The target is a glutaredoxin domain-containing protein from Mesangiospermae.

Target sequence: MAVQGGGGASDVLAAAYERVKWLAGSNAVVIFSMTGCCMCHVVKSLLFGLGVGPTIVELDQCEFGPEMRSVLHRLAGGRHHQAVPVVFVGGKFLGGIESVMACHINGTLIPLLKEAGALWL

Starting nanobody, numbered sequentially along the chain: EVQLVESGGGLVQPGRSLTLSCAASGFTFEIFAMTWYRQAPGKQRELVAFIADDLTAYADSVKGRFTISRDNAKNSIYLQMNSLRPEDTALYYCAADEVDEGYSFSGLTYWGQGTQVTVSS

The two are predicted to dock like this:
């Protein structure tokens, strides 16, 4: 059931939450990013190097960007000191640069990408 | 199956207060986000208050008068309504999103059946 009723300023946080939910669920890989973020570039480069074309959401260029950042921070449990990058694979929250690199190093990243349909080999 | 049960509605005079509650049960994972809505006869449903983790937002018409809060120990969410006005008369109901393991969005939104609030002399 759709809850996006197009409200005033008070609806912005709810709209941002729904947008994060939709983007994460509608794409095989999503990177929530900020332009000029070095760690975001590292994650983009890693995925491009693996042959993955992620959906990139530049939060500094989005209408509800600050509110989306707040939602993403809470999904990460509020424990990470960097708001971006935040990566979803197959609708699952994978995390930021540390989580992505850990999955890559321990060999679980490629299987996750294949399961999500982002890689077909 | 997730069930949401609202309570606390009633008939009150203008300027008085009510506390609504929404008790959640039957969930397998965590309820991450919740919204209070209201619908007056002959009007469209409108968002009243939103909470995701500890982020809150309110409709402009209730800001400063209503407070949404959460008690995870009781699996309950509350709407404290102060300084009630006749225009607040409506059926109030809650909706909740569950996130599953790995903080994946399940795609399911659960709805309560509502509790009536009537504000009149």
């Amino acid at each position: 059931m759709a809850v996006q009723g197009g409200g005033g300023a008070s609806d912005v946080l709810a709209a941002a939450y729904e947008r994060v939910k939709w983007l994460a669920g509608s794409n095989a890989v999503v990177i929530f990013s900020m332009t000029g973020c070095c760690m975001c570039h590292v994650v983009k480069s890693l995925l491009f190097g693996l042959g993955v074309g992620p959906t990139i959401v530049e939060l500094d260029q989005c209408e509800f960007g600050p509110e989306m950042r707040s939602v993403l921070h809470r999904l990460a449990g509020g424990r990470h000191h960097q708001a971006v990058p935040v990566v979803f694979v197959g609708g699952k929250f994978l995390g930021g640069i540390e989580s992505v690199m850990a999955c890559h190093i321990n060999g679980t990243l490629i299987p996750l990408l294949k399961e999500a349909g982002a890689l077909w080999l | 199956e997730v069930q949401l049960v609202e309570s606390g509605g009633g008939l009150v005079q203008p300027g008085r207060s009510l506390t609504l509650s929404c008790a959640a049960s039957g969930f397998t994972f965590e309820i991450f986000a919740m919204t209070w809505y209201r619908q007056a006869p002959g009007k469209q449903r409108e968002l009243v208050a939103f909470i995701a983790d500890d982020l809150t937002a309110y409709a402009d018409s209730v800001k400063g008068r209503f407070t949404i809060s959460r008690d995870n120990a009781k699996n309950s969410i509350y709407l404290q309504m102060n300084s009630l006005r006749p225009e607040d008369t409506a059926l109030y109901y809650c909706a909740a999103d569950e996130v599953d393991e790995g903080y994946s969005f399940s795609g399911l939104t659960y709805w309560g059946q509502g509790t009536q609030v009537t504000v009149s002399s």

Every structure and every effect on binding described here comes from computation, not from an experiment.

Q: What happens when the binder's CDR3 takes F to E at position 105?

A: The candidate is predicted to bind worse than the start, which remains the baseline. An aromatic ring gives way to a negative charge, but neither design can be placed reliably on the target, so contacts cannot explain the loss.

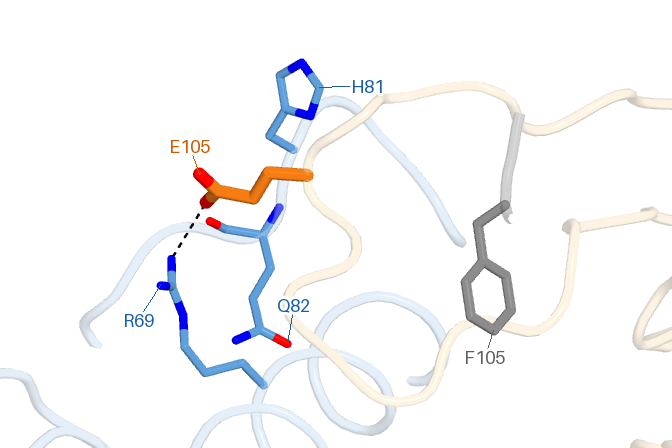
F to E at position 105, with the old binder laid onto the new pose, the old side chain in gray, the new in orange, and target R69, H81 and Q82 in blue. Dashes in these pictures mark polar contacts in a single prediction; the discussion ignores those that don't recur across predictions.

Q: How does A to F at position 57, in CDR2, fare?

A: The calculation disfavors it, and alanine stays. The side chain grows from a methyl group to a bulky ring, but the binder's placement is uncertain before and after, leaving the cause open.

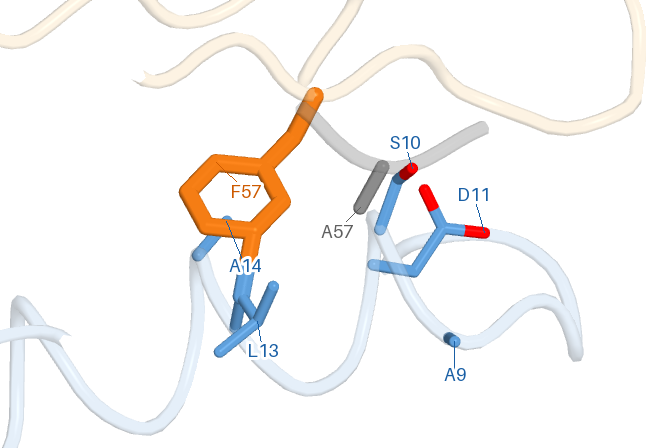
A to F at position 57, with target A9, S10, D11, L13 and A14.

Q: What about F to Q at position 105, in CDR3?

A: This is a predicted loss, and the swap is dropped. Again there is no dependable pose to read. Since neutral glutamine loses as well as glutamate, negative charge alone is unlikely to be the problem.

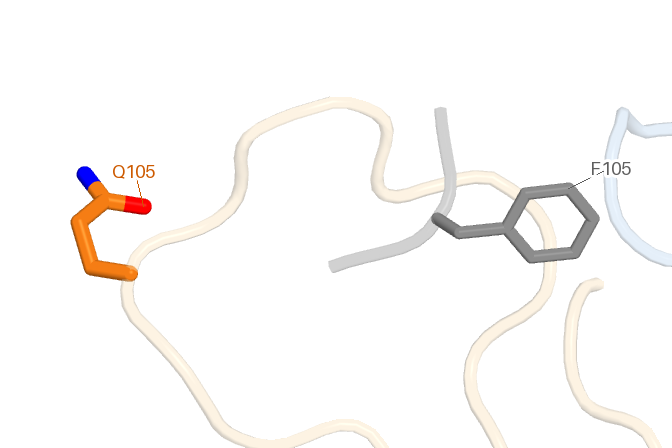
F to Q at position 105, with the old binder laid onto the new pose and no target residue near enough to draw.

Q: What does A to S at position 57, in CDR2, do?

A: It brings a large predicted gain and becomes the baseline. The binder now settles into a well-defined pose, with S57 hydrogen-bonding to target D11 and resting against target L13. A small polar side chain plausibly suits this spot, offering a hydroxyl that both alanine and phenylalanine lack.

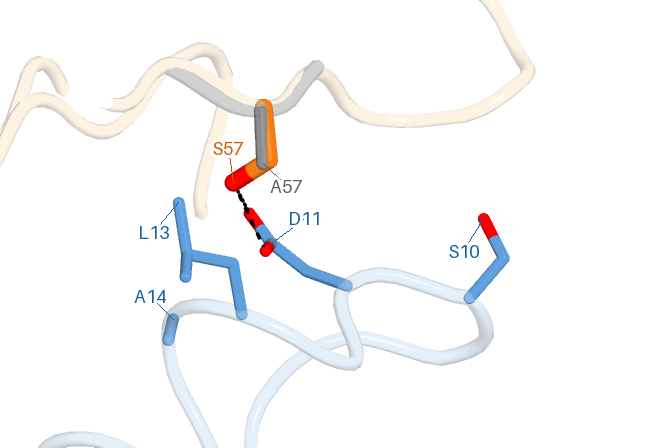
A to S at position 57, with target S10, D11, L13 and A14.

Q: In CDR1, what follows from E to R at position 30?

A: The candidate is predicted to bind better, so R30 joins S57 in the baseline. The glutamate has no lasting contact with the target, whereas the longer arginine donates a hydrogen bond to the backbone of target L75. Binder F32 also gains packing against target V71, and binder V99 against target L75, so the benefit may be spread across the neighborhood.

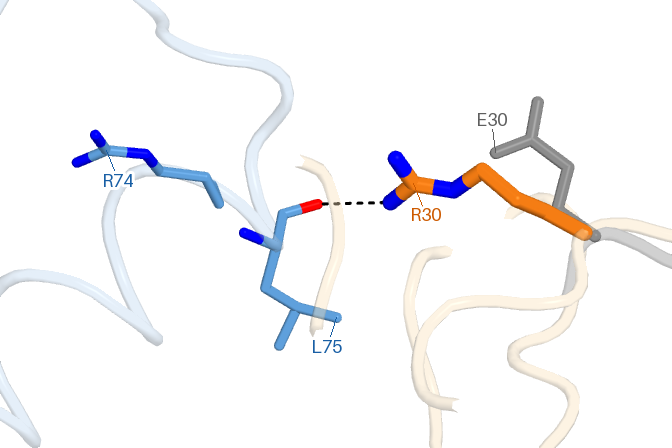
E to R at position 30, with target R74 and L75.

Q: How does the design respond to L to E at position 55, in CDR2?

A: The swap is predicted to be very damaging and is set aside. Leucine nestles among target L13, S70, V71 and R74. Glutamate still meets L13 and R74, and even forms a hydrogen bond to S70 and a salt bridge with R74, but it loses V71. The new polar bonds probably cannot repay the cost of putting a charge into a partly hydrophobic site.

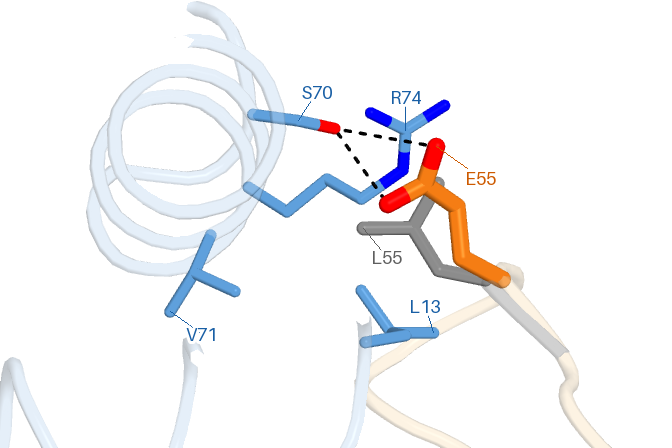
L to E at position 55, with target L13, S70, V71 and R74.

Q: What is the effect of Y to R at position 103, in CDR3?

A: It is predicted to be tolerated, with no real change, and the baseline keeps tyrosine. Arginine preserves the packing against target L75 and F93, and also reaches target A76, hydrogen-bonding to its backbone. Meanwhile binder R30 loses its bond to the L75 backbone, so the changes may cancel.

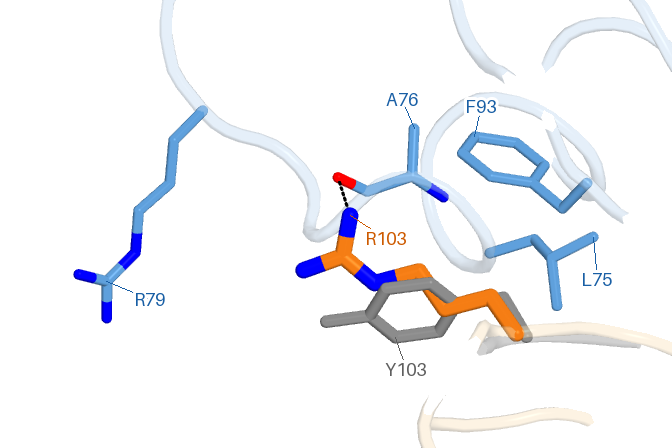
Y to R at position 103, with target L75, A76, R79 and F93.

Q: With S57 and R30 in place, how does F to E at position 105 fare?

A: It is disfavored by the calculation, and phenylalanine stays. In the baseline, this CDR3 ring lies against target Y17, V20, K21, A24, L75 and F88. Glutamate only grazes target G25 and S26, and binder Y103 loses contact with target F93. The largely hydrophobic pocket seems a poor home for a carboxylate.

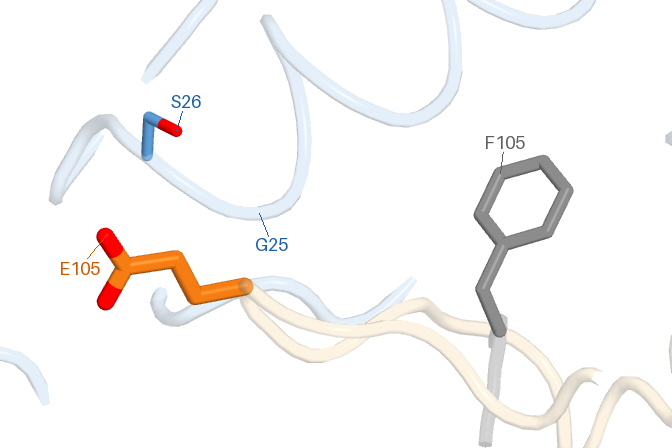
F to E at position 105, with the old binder laid onto the new pose, and target G25 and S26.

Q: What comes of Y to G at position 103, in CDR3?

A: This swap is predicted to be advantageous, and G103 is carried into the baseline. Tyrosine leans on target L75 and F93, while glycine merely brushes those residues and F88. Binder V99 also loses its packing against L75. These contacts do not explain the gain, though glycine's flexibility might let the loop sit more comfortably.

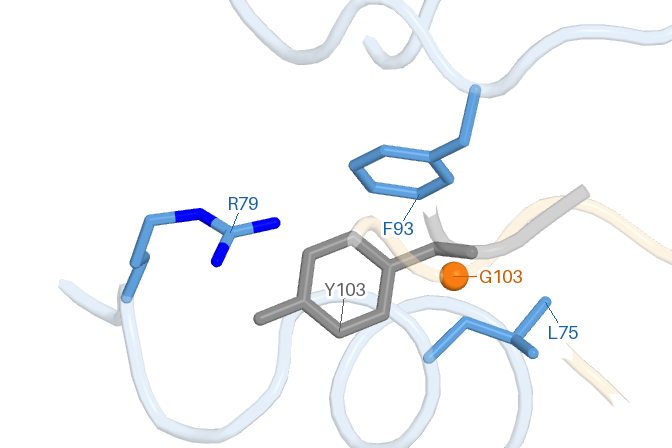
Y to G at position 103, with target L75, R79 and F93.

Q: Next door in CDR3, what does G to Y at position 102 do?

A: Predicted binding is about the same, so the baseline stands. Both glycine and tyrosine only skim target L75, R79 and F93, suggesting that the added ring finds little to hold. Elsewhere, the binder's framework residue D60 loses contact with target S10.

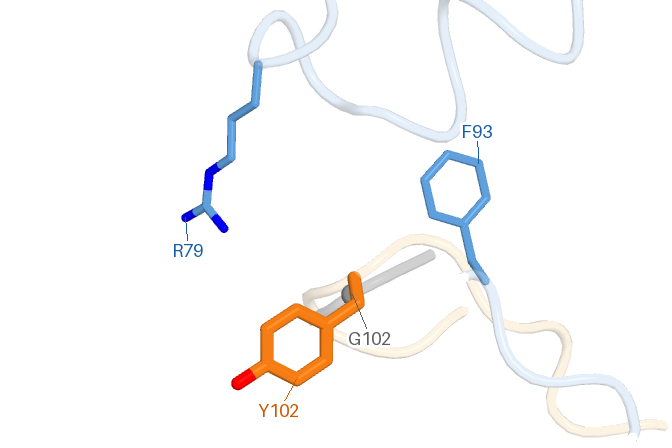
G to Y at position 102, with target R79 and F93.

Q: What happens with F to Y at position 50, in CDR2?

A: The result is a large predicted loss, and F50 is retained. Either ring sits against target L13, A14 and Y17. Binder D60 comes away from target S10, but that also happens in the previous candidate without evident cost. The contacts leave the loss unexplained; one possibility is that the added hydroxyl is buried without a partner.

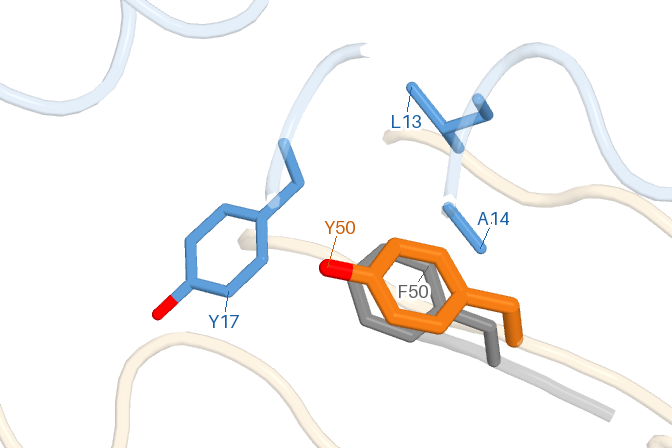
F to Y at position 50, with target L13, A14 and Y17.

Q: How does S to T at position 57, in CDR2, compare with the baseline?

A: It is predicted to bind worse, so serine stays. In the current baseline, S57 rests against target L13 and no longer shows its bond to D11. Threonine keeps L13 and adds packing and a backbone hydrogen bond at target S10, while binder D60 loses its own contact there. The extra methyl may crowd a spot that suits serine's smaller size.

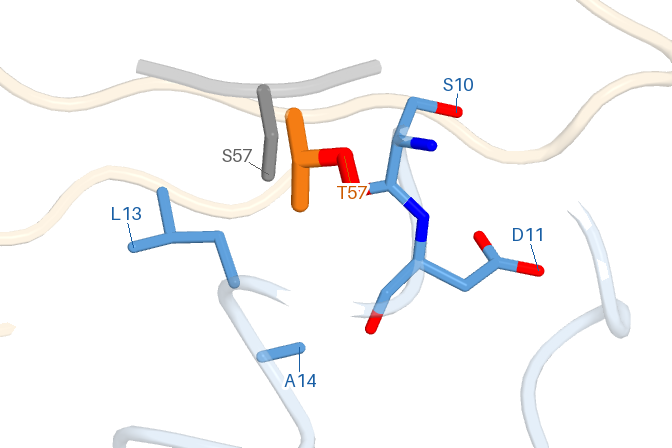
S to T at position 57, with target S10, D11, L13 and A14.

Q: What about S to P at position 104, in CDR3?

A: The calculation strongly disfavors this candidate, and it is not kept. Serine lies against target K92 and hydrogen-bonds to the backbone of F93, both in a strand. Proline packs against target L75 and F93 instead. It has neither a hydroxyl nor a backbone NH to donate, and it stiffens the loop, so it probably removes an important attachment to that strand.

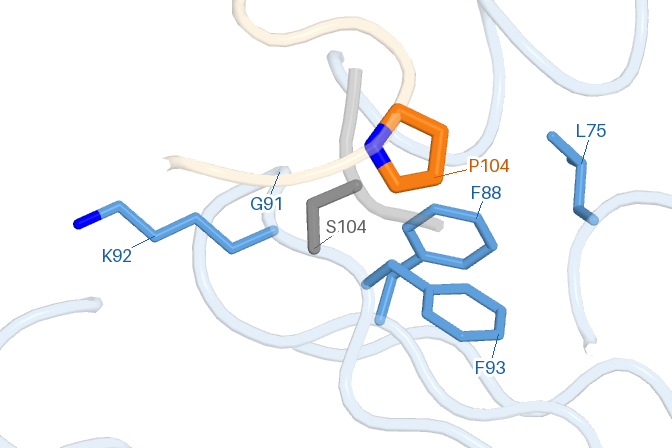
S to P at position 104, with target L75, F88, G91, K92 and F93.

Q: In CDR1, what is the effect of F to D at position 32?

A: The swap is predicted to be damaging, and the baseline is unchanged. Phenylalanine spans target Y17, V71, R74 and L75. Aspartate keeps Y17, hydrogen-bonds to it and forms a salt bridge with R74, but gives up V71 and L75.

The surroundings shift too. Target R74 trades its salt bridge with binder D54 for one with D53, and comes close to the like charge of binder R30. Binder T109 gains a hydrogen bond to target K21, while binder D97 loses one to target Y17 and binder L55 parts from target V71. The lost hydrophobic packing likely outweighs the new polar bonds.

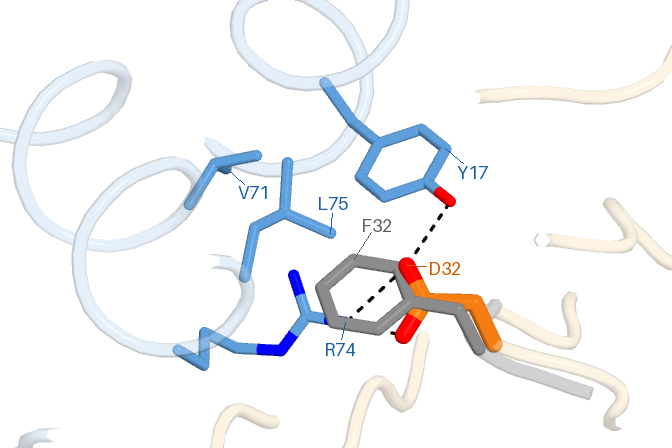
F to D at position 32, with target Y17, V71, R74 and L75.

Q: What does F to Y at position 105, in CDR3, do?

A: The candidate is predicted to bind far worse and is dropped. Phenylalanine contacts target Y17, V20, K21, A24, L75 and F88, whereas tyrosine keeps only K21. Together with the glutamate and glutamine results, this suggests that the pocket resists a polar tip, even on an aromatic ring.

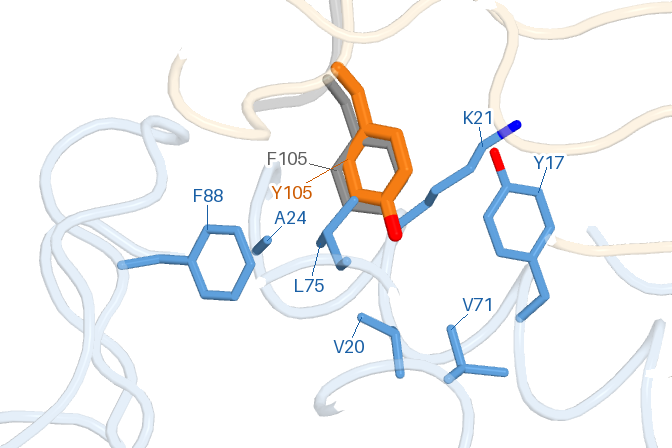
F to Y at position 105, with target Y17, V20, K21, A24, V71, L75 and F88.

The best design overall combines A to S at position 57, E to R at position 30 and Y to G at position 103. It is predicted to bind far better than the start, with a confidently modelled interface.

Final sequence: EVQLVESGGGLVQPGRSLTLSCAASGFTFRIFAMTWYRQAPGKQRELVAFIADDLTSYADSVKGRFTISRDNAKNSIYLQMNSLRPEDTALYYCAADEVDEGGSFSGLTYWGQGTQVTVSS

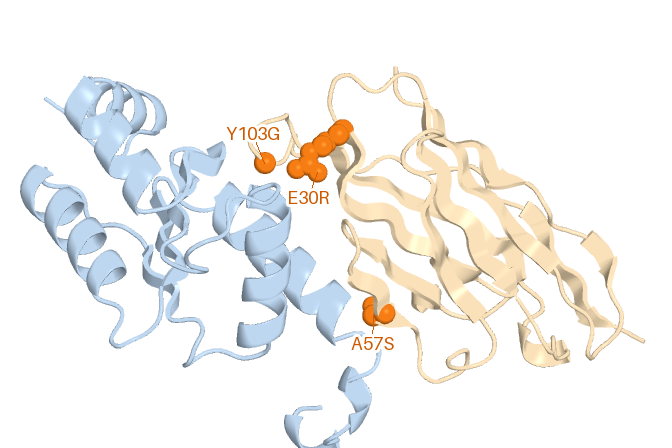
The whole final complex, with the target in pale blue, the binder in pale orange and the side chains that differ from the start as orange spheres.

Against this target, the predictions favor a hydrophobic core in the binder: F105 in the pocket lined by target Y17, V20, A24, L75 and F88, F50 against target L13, A14 and Y17, and F32 and L55 on the target helix bearing V71 and R74. Around that core, binder D54 and D97 form salt bridges with target R74 and K21 respectively, though no swap tests either.

The calculation also favors serine at binder position 57 beside target L13, serine at 104 to bond with the target's F93 backbone, and glycine at 103. Arginine is preferred over glutamate at 30, although its hydrogen bond does not persist in the final model. Position 102 accepts either glycine or tyrosine.

The predictions argue against acidic residues at binder positions 32 and 55, polar side chains at 105, a ring hydroxyl at 50, proline at 104, and alanine, threonine or phenylalanine at 57. Where a swap trades hydrophobic packing in the core for hydrogen bonds or salt bridges, they favor keeping the packing.